User: The target is cystatin Hv-CPI6 from Cucumis.

Target sequence: MGRAEPIKDVNDSEVKFAAGQAVKIHNDQKHDTLVFIRVVNGLKQEVDTAKLYSLLIEATNGDGTHWGYIAKIKLWPKAPSHYDPYSHTFELISWEDPLKFWN

Starting antibody Fv: VH: EVQLVESGGGLVQPGGSLRLSCVASGFTFSSYAMNWVRQAPGKGLEWLSYISSSGSSIYYADSVKGRFTISRDNAKNSMYLQMNSLRAEDTAVYYCVRELDPEEIGEITNAFASWGQGTLVTVSS VL: DIVMTQSPLSLPVTPGEPASISCRSSQSLLQVGITFLDWYLQKPGQSPQLLIYLASKRASGVPDRFSGSGSGTDFTLKISRVEAEDVGVYYCMQSLDDPTFGQGTRLEIK

Computed backbone of the complex, before any changes:
């Protein structure tokens, strides 16, 4: 297991992709309609062959109100294939209900 | 019982080299990240270096970068600190440190839970 | 580096009285609802021992007279009733980035 450390670039494509997947999985599991806006900050950690992202995600329910959500999501690289050589497997580990977003 | 035993300290001249060892027991060494921390006599604590459980991630404090090298041998339950180009200000007790077990407590933390007894390094003419 | 500043640096205390130690970081230690602030006690002649992790959680075997609080940049360690075995130097540490320690607070019996 690796040390939990801050994500230096929250706009990195893998970080944004993991955040988007976390929102998608949450919406599917809870029958919610959140729209991902951005990653505010986060931690990354190596866990065996996976990456664990702990992300503070800004999202909205479409009423113009933005909320902060904390999600922990694991990501594994899939074995390359002829059809999909770069896809990942995701597991949403936890999702915390929103509190007021920084004001 | 978690045990960390440092060895290899001693007296060395400025510009010299020394290799510290830390032998671990009482836990699965290969599953844990490890750290070196030092304390100059009568002074505070200074983190020096980190190595991940597999050895794939390594970090150094600026004060020792380029002079010190951390390594580990998981088959021997051992961690090492190779110290080169030693200076008087490197005189300190050197501690081997294991982080808190996040699986046991169920939370993400980098806290230093287990410390060895320390080994003294004296750099003097 | 994140600079950790402790106050006071010396704290004489009468046994049975409360004690309070302050720690301030040069930037927020809060990331994703996690606060990377830990407290250690080094008793005379001993290695440091973990007291508090995640700003407020007691390590195993630490008496409940020890409590930690704070979020962001301002942190406090409190001892509700100081006992003779509490003598030593207290260090705060941030572990959000490359770890750095405060200067230490020496707690002594008056």
């Amino acid at each position: 297991m690796g040390r939990a450390e801050p994500i230096k670039d929250v706009n990195d494509s893998e970080v944004k992709f993991a955040a988007g997947q976390a929102v998608k999985i949450h919406n599917d599991q809870k029958h919610d309609t959140l729209v991902f806006i951005r990653v505010v900050n986060g931690l990354k950690q190596e866990v065996d062959t996976a990456k664990l992202y702990s992300l503070l995600i800004e999202a909205t329910n479409g009423d113009g109100t933005h909320w902060g959500y904390i999600a922990k999501i694991k990501l594994w690289p899939k074995a390359p294939s002829h059809y999909d050589p770069y896809s990942h497997t995701f597991e949403l580990i936890s999702w915390e209900d929103p509190l007021k977003f920084w004001n | 019982e978690v045990q960390l035993v440092e060895s290899g300290g001693g007296l060395v001249q400025p510009g010299g080299s020394l290799r510290l060892s830390c032998v671990a027991s009482g836990f699965t060494f290969s599953s844990y990240a490890m750290n070196w921390v030092r304390q100059a006599p009568g002074k505070g604590l200074e983190w020096l270096s980190y190595i991940s459980s597999s050895g794939s991630s390594i970090y150094y404090a600026d004060s020792v970068k380029g002079r010190f090298t951390i390594s580990r041998d998981n088959a021997k339950n051992s961690m090492y600190l190779q110290m080169n180009s030693l200076r008087a200000e490197d005189t300190a007790v050197y501690y081997c440190v294991r982080e808190l077990d996040p699986e046991e407590i169920g939370e993400i933390t980098n806290a230093f839970a287990s410390w060895g007894q320390g080994t003294l390094v004296t750099v003097s003419s | 580096d994140i600079v950790m500043t402790q106050s006071p640096l010396s704290l004489p205390v009468t046994p049975g009285e409360p004690a309070s130690i302050s720690c301030r970081s040069s930037q927020s230690l809060l990331q994703v609802g996690i606060t990377f602030l830990d407290w250690y006690l080094q008793k005379p002649g001993q290695s440091p021992q973990l007291l508090i992790y995640l700003a407020s959680k007691r390590a195993s075997g630490v008496p409940d007279r020890f409590s930690g609080s704070g979020s962001g940049t301002d942190f406090t360690l409190k001892i509700s009733r100081v006992e003779a075995e509490d003598v030593g130097v207290y260090y705060c540490m941030q572990s959000l980035d490359d770890p750095t320690f405060g200067q230490g607070t020496r707690l002594e019996i008056k």

Reply: All structures and binding outcomes here are computed predictions, not measurements.

User: Numbering sequentially along the antibody's heavy chain (HC) and light chain (LC), the first mutant is HC N110D. Asn110 rests against target Arg3 and hydrogen-bonds to the Ala4 backbone. Tighter or looser binding?

Reply: Looser, by prediction. The replacement keeps the shape and adds a negative charge, but no reliable bound structure emerges to explain the loss in this setting.

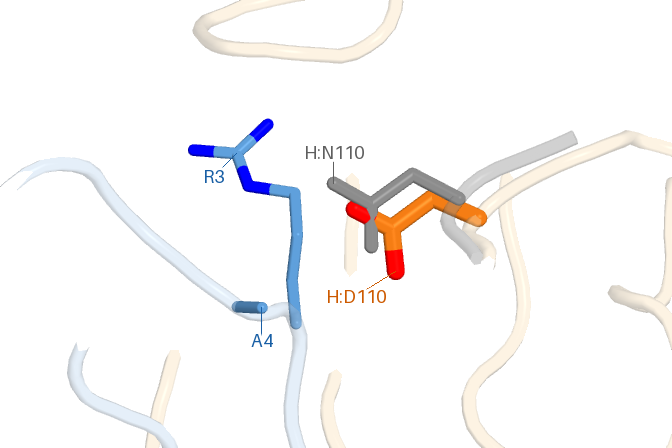
HC N110D beside target Arg3 and Ala4, with the old side chain gray, the new one orange and target residues blue. The close-ups each come from a single predicted structure, whose polar contacts are dashed; the text counts only contacts that most of the models share.

User: Take HC N110I with LC D98G, where Asp98 forms a salt bridge to target Arg3. Is this mutant a stronger binder?

Reply: No, it's predicted to be weaker, and its placement is uncertain. Isoleucine's side chain cannot hydrogen-bond and glycine cannot keep the salt bridge, so either could be responsible.

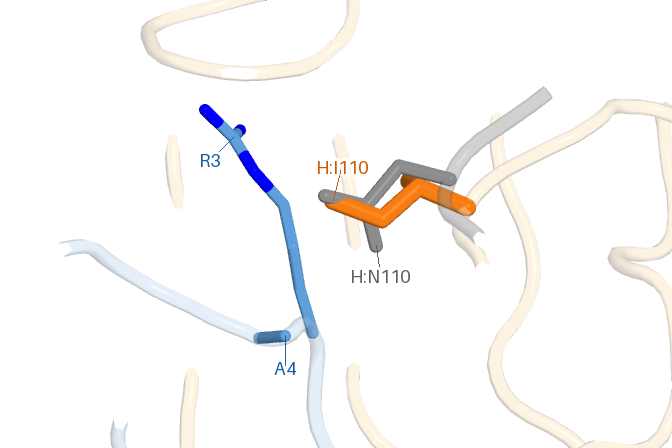
HC N110I with target Arg3 and Ala4.

User: HC Ile108 lies against target Lys72, and LC Leu96 against target Pro6. Is HC I108V plus LC L96M likely to be harmful?

Reply: Yes, likely harmful to predicted binding. Valine shortens one hydrophobic side chain and methionine makes the other more flexible, but there is no trustworthy complex, and their effects can't be separated.

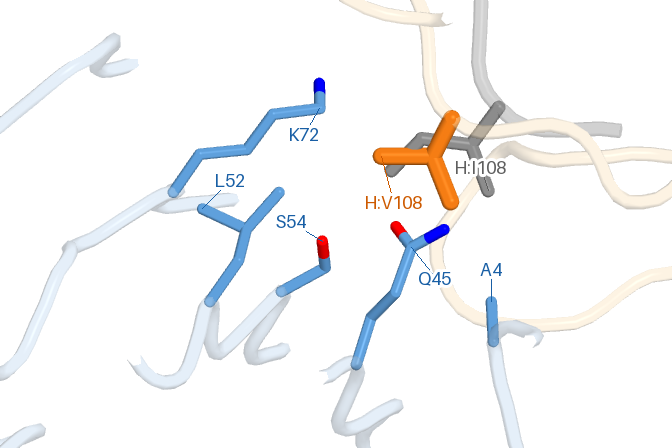
HC I108V among target Ala4, Gln45, Leu52, Ser54 and Lys72.

User: Rate HC I108L alone, at that same Lys72 contact, as positive, negative or null for affinity.

Reply: Negative, the prediction says, with the new contacts unresolved. Leucine matches isoleucine in size, so branching may matter here.

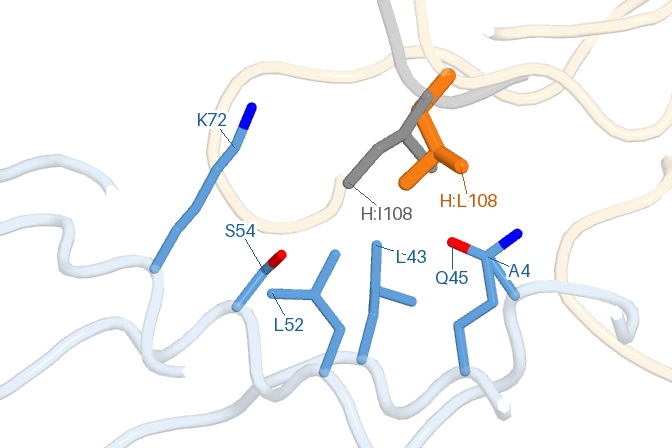
HC I108L near target Leu43, Gln45, Leu52, Ser54 and Lys72.

User: Back at HC Asn110, beside target Arg3 and Ala4, does N110L push affinity up or down?

Reply: Down, as modelled, so the starting antibody remains the current lead. No dependable binding mode appears, but a nonpolar side chain may be a poor partner for the target backbone there.

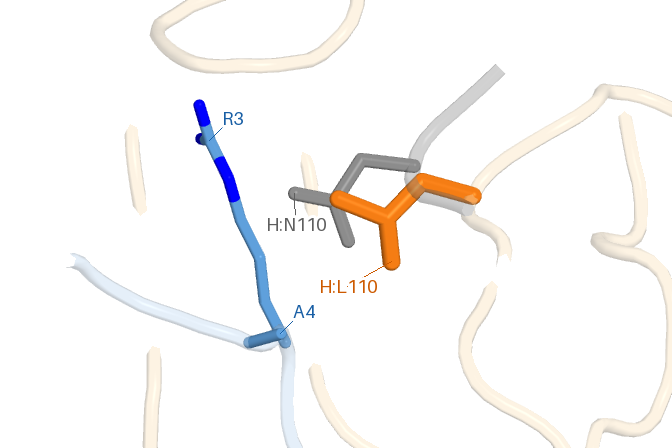
HC N110L next to target Arg3 and Ala4.

User: LC Asp97 only grazes target Arg3. So if I introduce LC D97E together with HC N110D, does binding go down?

Reply: Yes, predicted binding drops, and the geometry is too uncertain to interpret. N110D already loses on its own, and the longer acid on the LC doesn't rescue it.

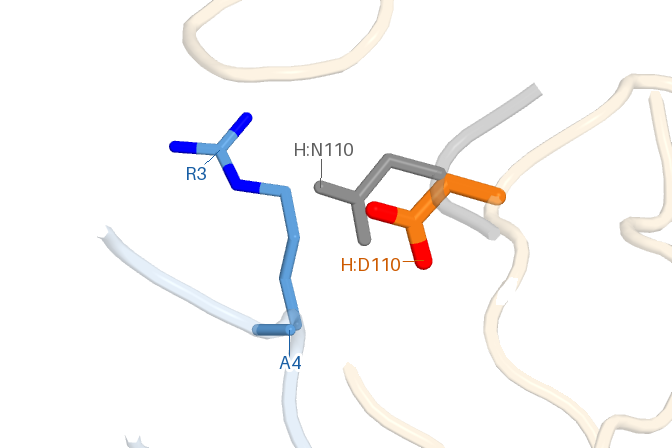
HC N110D in the double mutant, with target Arg3 and Ala4.

User: HC Glu103, in CDR-H3, makes only faint contact with target Met1. Tighter or looser after E103L?

Reply: Much tighter, by prediction, and this becomes the current lead. Leu103 settles onto Val47, Ala50, Leu52 and Lys74 on the target's strands. That largely nonpolar patch probably suits leucine far better than a carboxylate, which is costly to take out of water.

Other contacts shift too. HC Pro102 gains target Gln45 and Val47, and HC Ala33 gains target Met1. Packing is lost between HC Asn110 and target Arg3, LC Gln31 and target Asn41, and LC Leu96 and target Pro6.

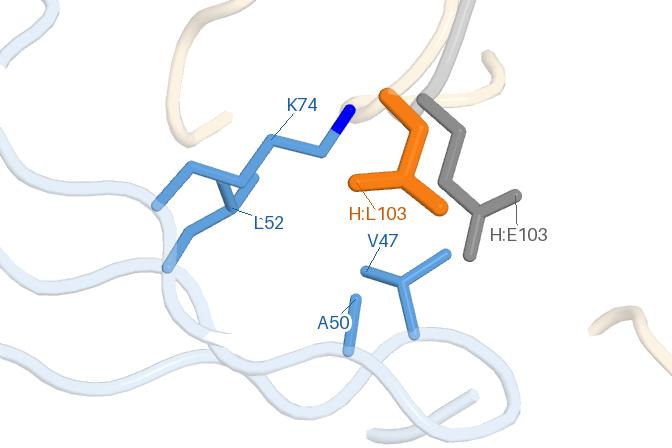
HC E103L with target Val47, Ala50, Leu52 and Lys74, the old binder laid onto the new pose.

User: On that lead, try HC L103A at this patch, plus HC L100I, where Leu100 just brushes target Met1. Is the mutant a stronger binder?

Reply: No, it's expected to be far weaker, with no clear way of docking. Alanine probably can't fill the patch that leucine covers, though the altered branching at position 100 may also contribute.

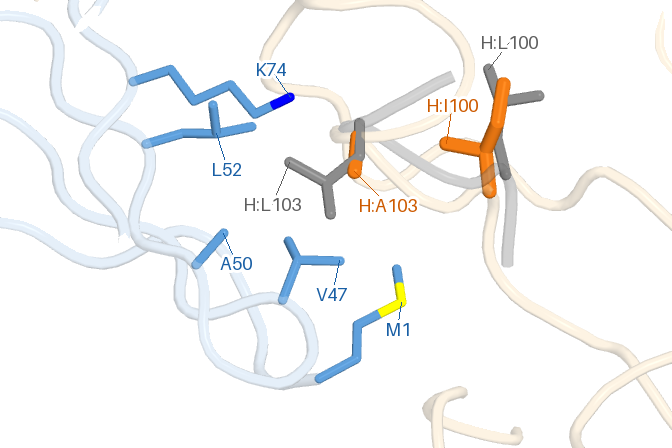
HC L103A and L100I laid onto the earlier pose, with target Met1, Val47, Ala50, Leu52 and Lys74.

User: HC Gly106 scarcely reaches target Ile93, while HC Asn110 now hydrogen-bonds to target Gln45 and the Ala4 backbone. Is G106N with N110D likely to be harmful?

Reply: No, it's predicted to be beneficial, and both replacements join the current lead. Asn106 hydrogen-bonds to target Lys74 and Glu91 and leans on Ile93. Asp110 keeps both hydrogen bonds and adds packing against target Arg3. Meanwhile, HC Tyr59 loses its hydrogen bond to target Glu5, and HC Leu103 its contact with target Lys74.

Asparagine may help by reaching polar partners that glycine cannot. Aspartate, unfavorable in the starting antibody, may suit the nearby arginine once Leu103 is in place, or may simply be carried by its partner. Neither can take sole credit.

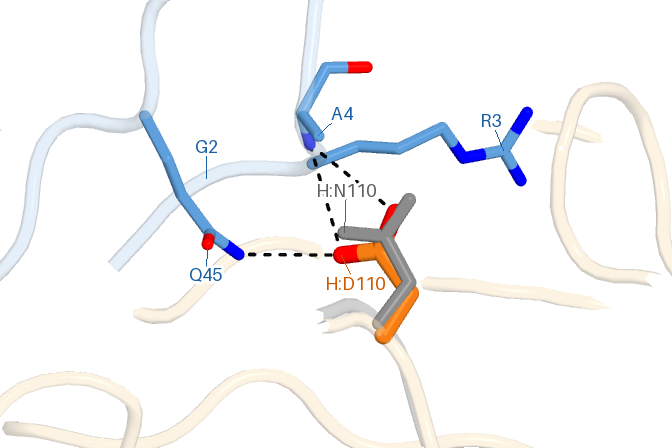
HC N110D with target Gly2, Arg3, Ala4 and Gln45.

User: LC Gly33 hydrogen-bonds through its backbone to target Lys72. Rate G33R as positive, negative or null.

Reply: Negative for computed affinity. Arg33 gains a salt bridge to target Glu96 and touches Ile70, but the backbone bond disappears. LC Val32 also loses target Leu56, and LC Ile34 loses target Ser54 and Lys72. The new charge pair seemingly fails to pay for disturbing the fit of CDR-L1.

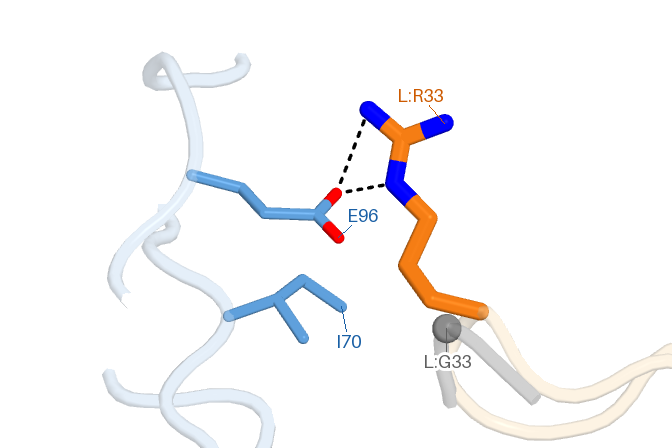
LC G33R with target Ile70 and Glu96.

User: HC Asp101 skims target Val47, and LC Ile34 sits against target Leu43, Ser54 and Lys72. Do HC D101N and LC I34V together push affinity up or down?

Reply: Up, as modelled, and both carry forward into the current lead. Asn101 still only skims Val47, Val34 keeps just Leu43, and HC Ile108 gains target Ser54. The smaller valine may make room for Ile108, or removing a charge near a nonpolar patch may help. The pairing leaves that open.

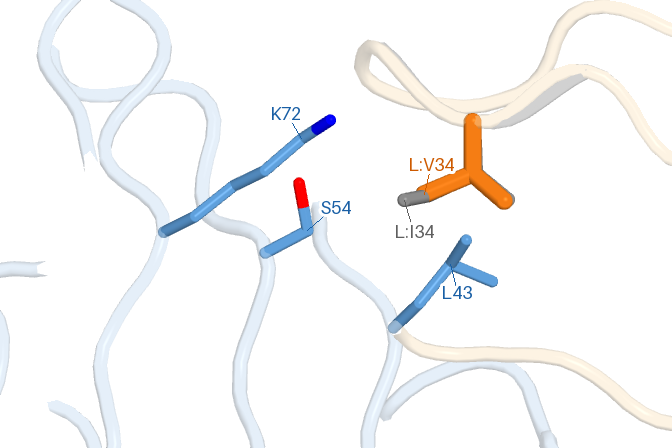
LC I34V with target Leu43, Ser54 and Lys72.

User: HC Tyr50 lies against target Arg3 and hydrogen-bonds to its backbone, while HC Leu100 remains at the edge of target Met1. If I introduce Y50F and L100W, does binding go down?

Reply: Yes, predicted binding drops sharply, leaving no credible complex. Phenylalanine lacks the hydroxyl that presumably makes that bond, and tryptophan may crowd the base of CDR-H3. Either or both could matter.

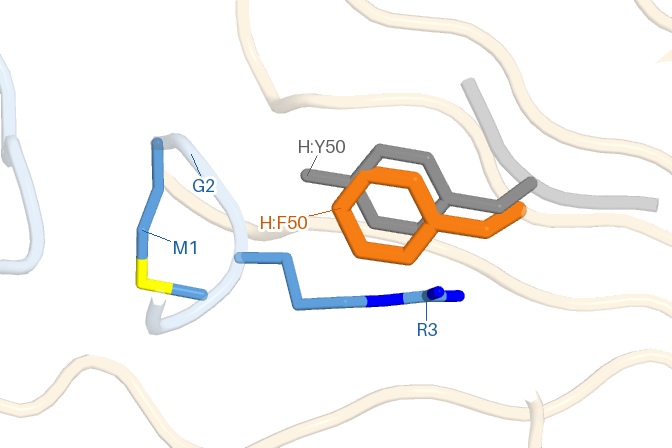
HC Y50F with target Met1, Gly2 and Arg3.

User: Tighter or looser after HC L100P alone, at that marginal Met1 contact?

Reply: Much looser, by prediction, and the antibody can't be placed reliably. So small a contact doesn't explain the loss. Proline restricts the backbone and removes its amide hydrogen, so it may distort CDR-H3.

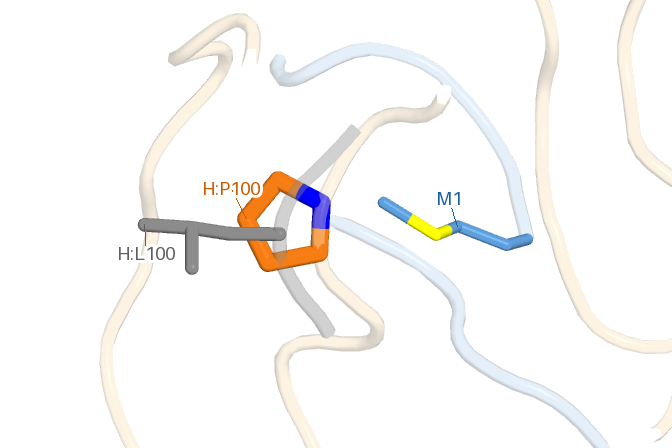
HC L100P laid onto the earlier pose, beside target Met1.

User: HC Ile108 now contacts target Leu43, Gln45, Leu52, Tyr53 and Ser54. LC Val32 contacts target Gly42, Leu43, Ser54, Leu55 and Leu56, and its backbone hydrogen-bonds to Ser54. Is HC I108Y with LC V32L a stronger binder?

Reply: No, it's computed to be far weaker, without a settled binding mode. Both replacements enlarge closely surrounded side chains, so crowding at either site is plausible.

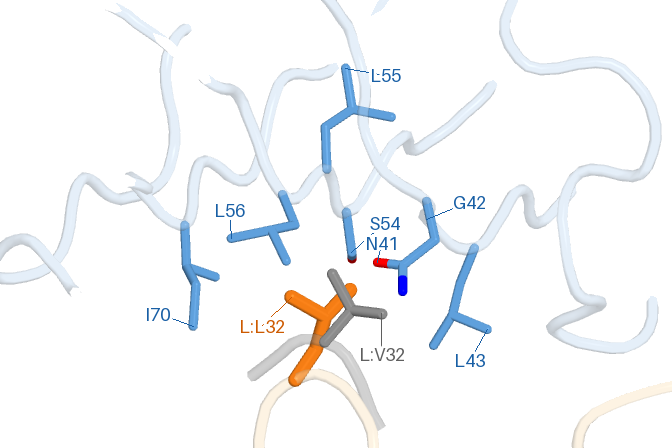
LC V32L among target Gly42, Leu43, Ser54, Leu55 and Leu56.

User: Consider HC I108G at that same site, with LC G33D at the glycine bonded to target Lys72. Is that likely to be harmful?

Reply: Yes, it's predicted to be very harmful, and the new contacts can't be established. Glycine removes the isoleucine's packing surface, while aspartate may disturb CDR-L1 as arginine appears to. Their shares are unknown.

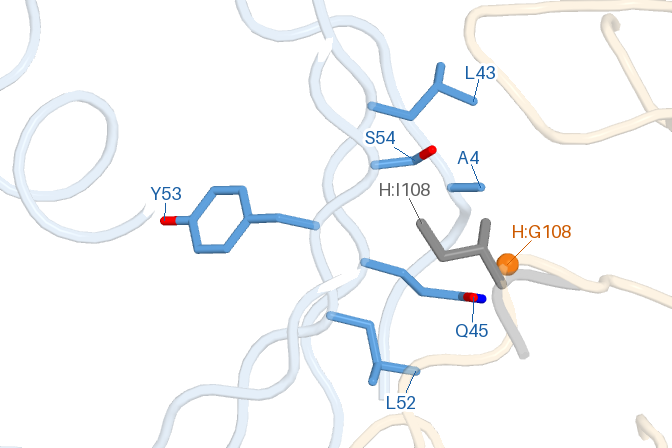
HC I108G laid onto the earlier pose, with target Leu43, Gln45, Leu52, Tyr53 and Ser54.

User: Which design is best overall?

Reply: The current lead, carrying HC D101N, E103L, G106N and N110D with LC I34V. It is predicted to bind far better than the starting antibody, and its interface is modelled with confidence.

Its sequence: VH: EVQLVESGGGLVQPGGSLRLSCVASGFTFSSYAMNWVRQAPGKGLEWLSYISSSGSSIYYADSVKGRFTISRDNAKNSMYLQMNSLRAEDTAVYYCVRELNPLEINEITDAFASWGQGTLVTVSS VL: DIVMTQSPLSLPVTPGEPASISCRSSQSLLQVGVTFLDWYLQKPGQSPQLLIYLASKRASGVPDRFSGSGSGTDFTLKISRVEAEDVGVYYCMQSLDDPTFGQGTRLEIK

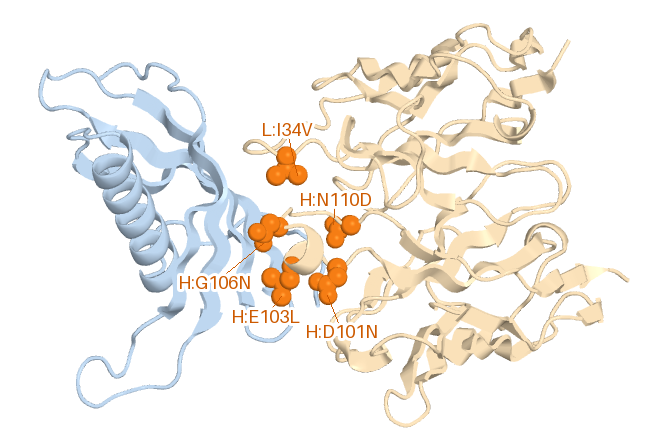
The whole final complex, with the target pale blue, the antibody pale orange and side chains that differ from the start as orange spheres.

User: What does this target want from a binder?

Reply: The predictions favor well-fitted aliphatic side chains against the target's strands. The clearest case is HC Leu103 on target Val47, Ala50 and Leu52. HC Ile108, LC Val32 and LC Val34 cover the area around target Leu43, and at HC 108 even leucine fares worse.

They also favor polar partners around that surface: HC Asn106 for target Lys74, and HC Asp110 for target Gln45 and the Ala4 backbone, though that aspartate does well only alongside HC Leu103 and Asn106. HC Tyr50 and LC Asp98 hold target Arg3, suggesting a hydroxyl-bearing ring and an acid are worth keeping, although neither is varied alone.

They disfavor aliphatic residues at HC 110 in the starting antibody, proline at HC 100, and arginine in place of LC Gly33. Paired replacements also caution against shrinking HC Leu103, resizing HC Ile108 or enlarging LC Val32.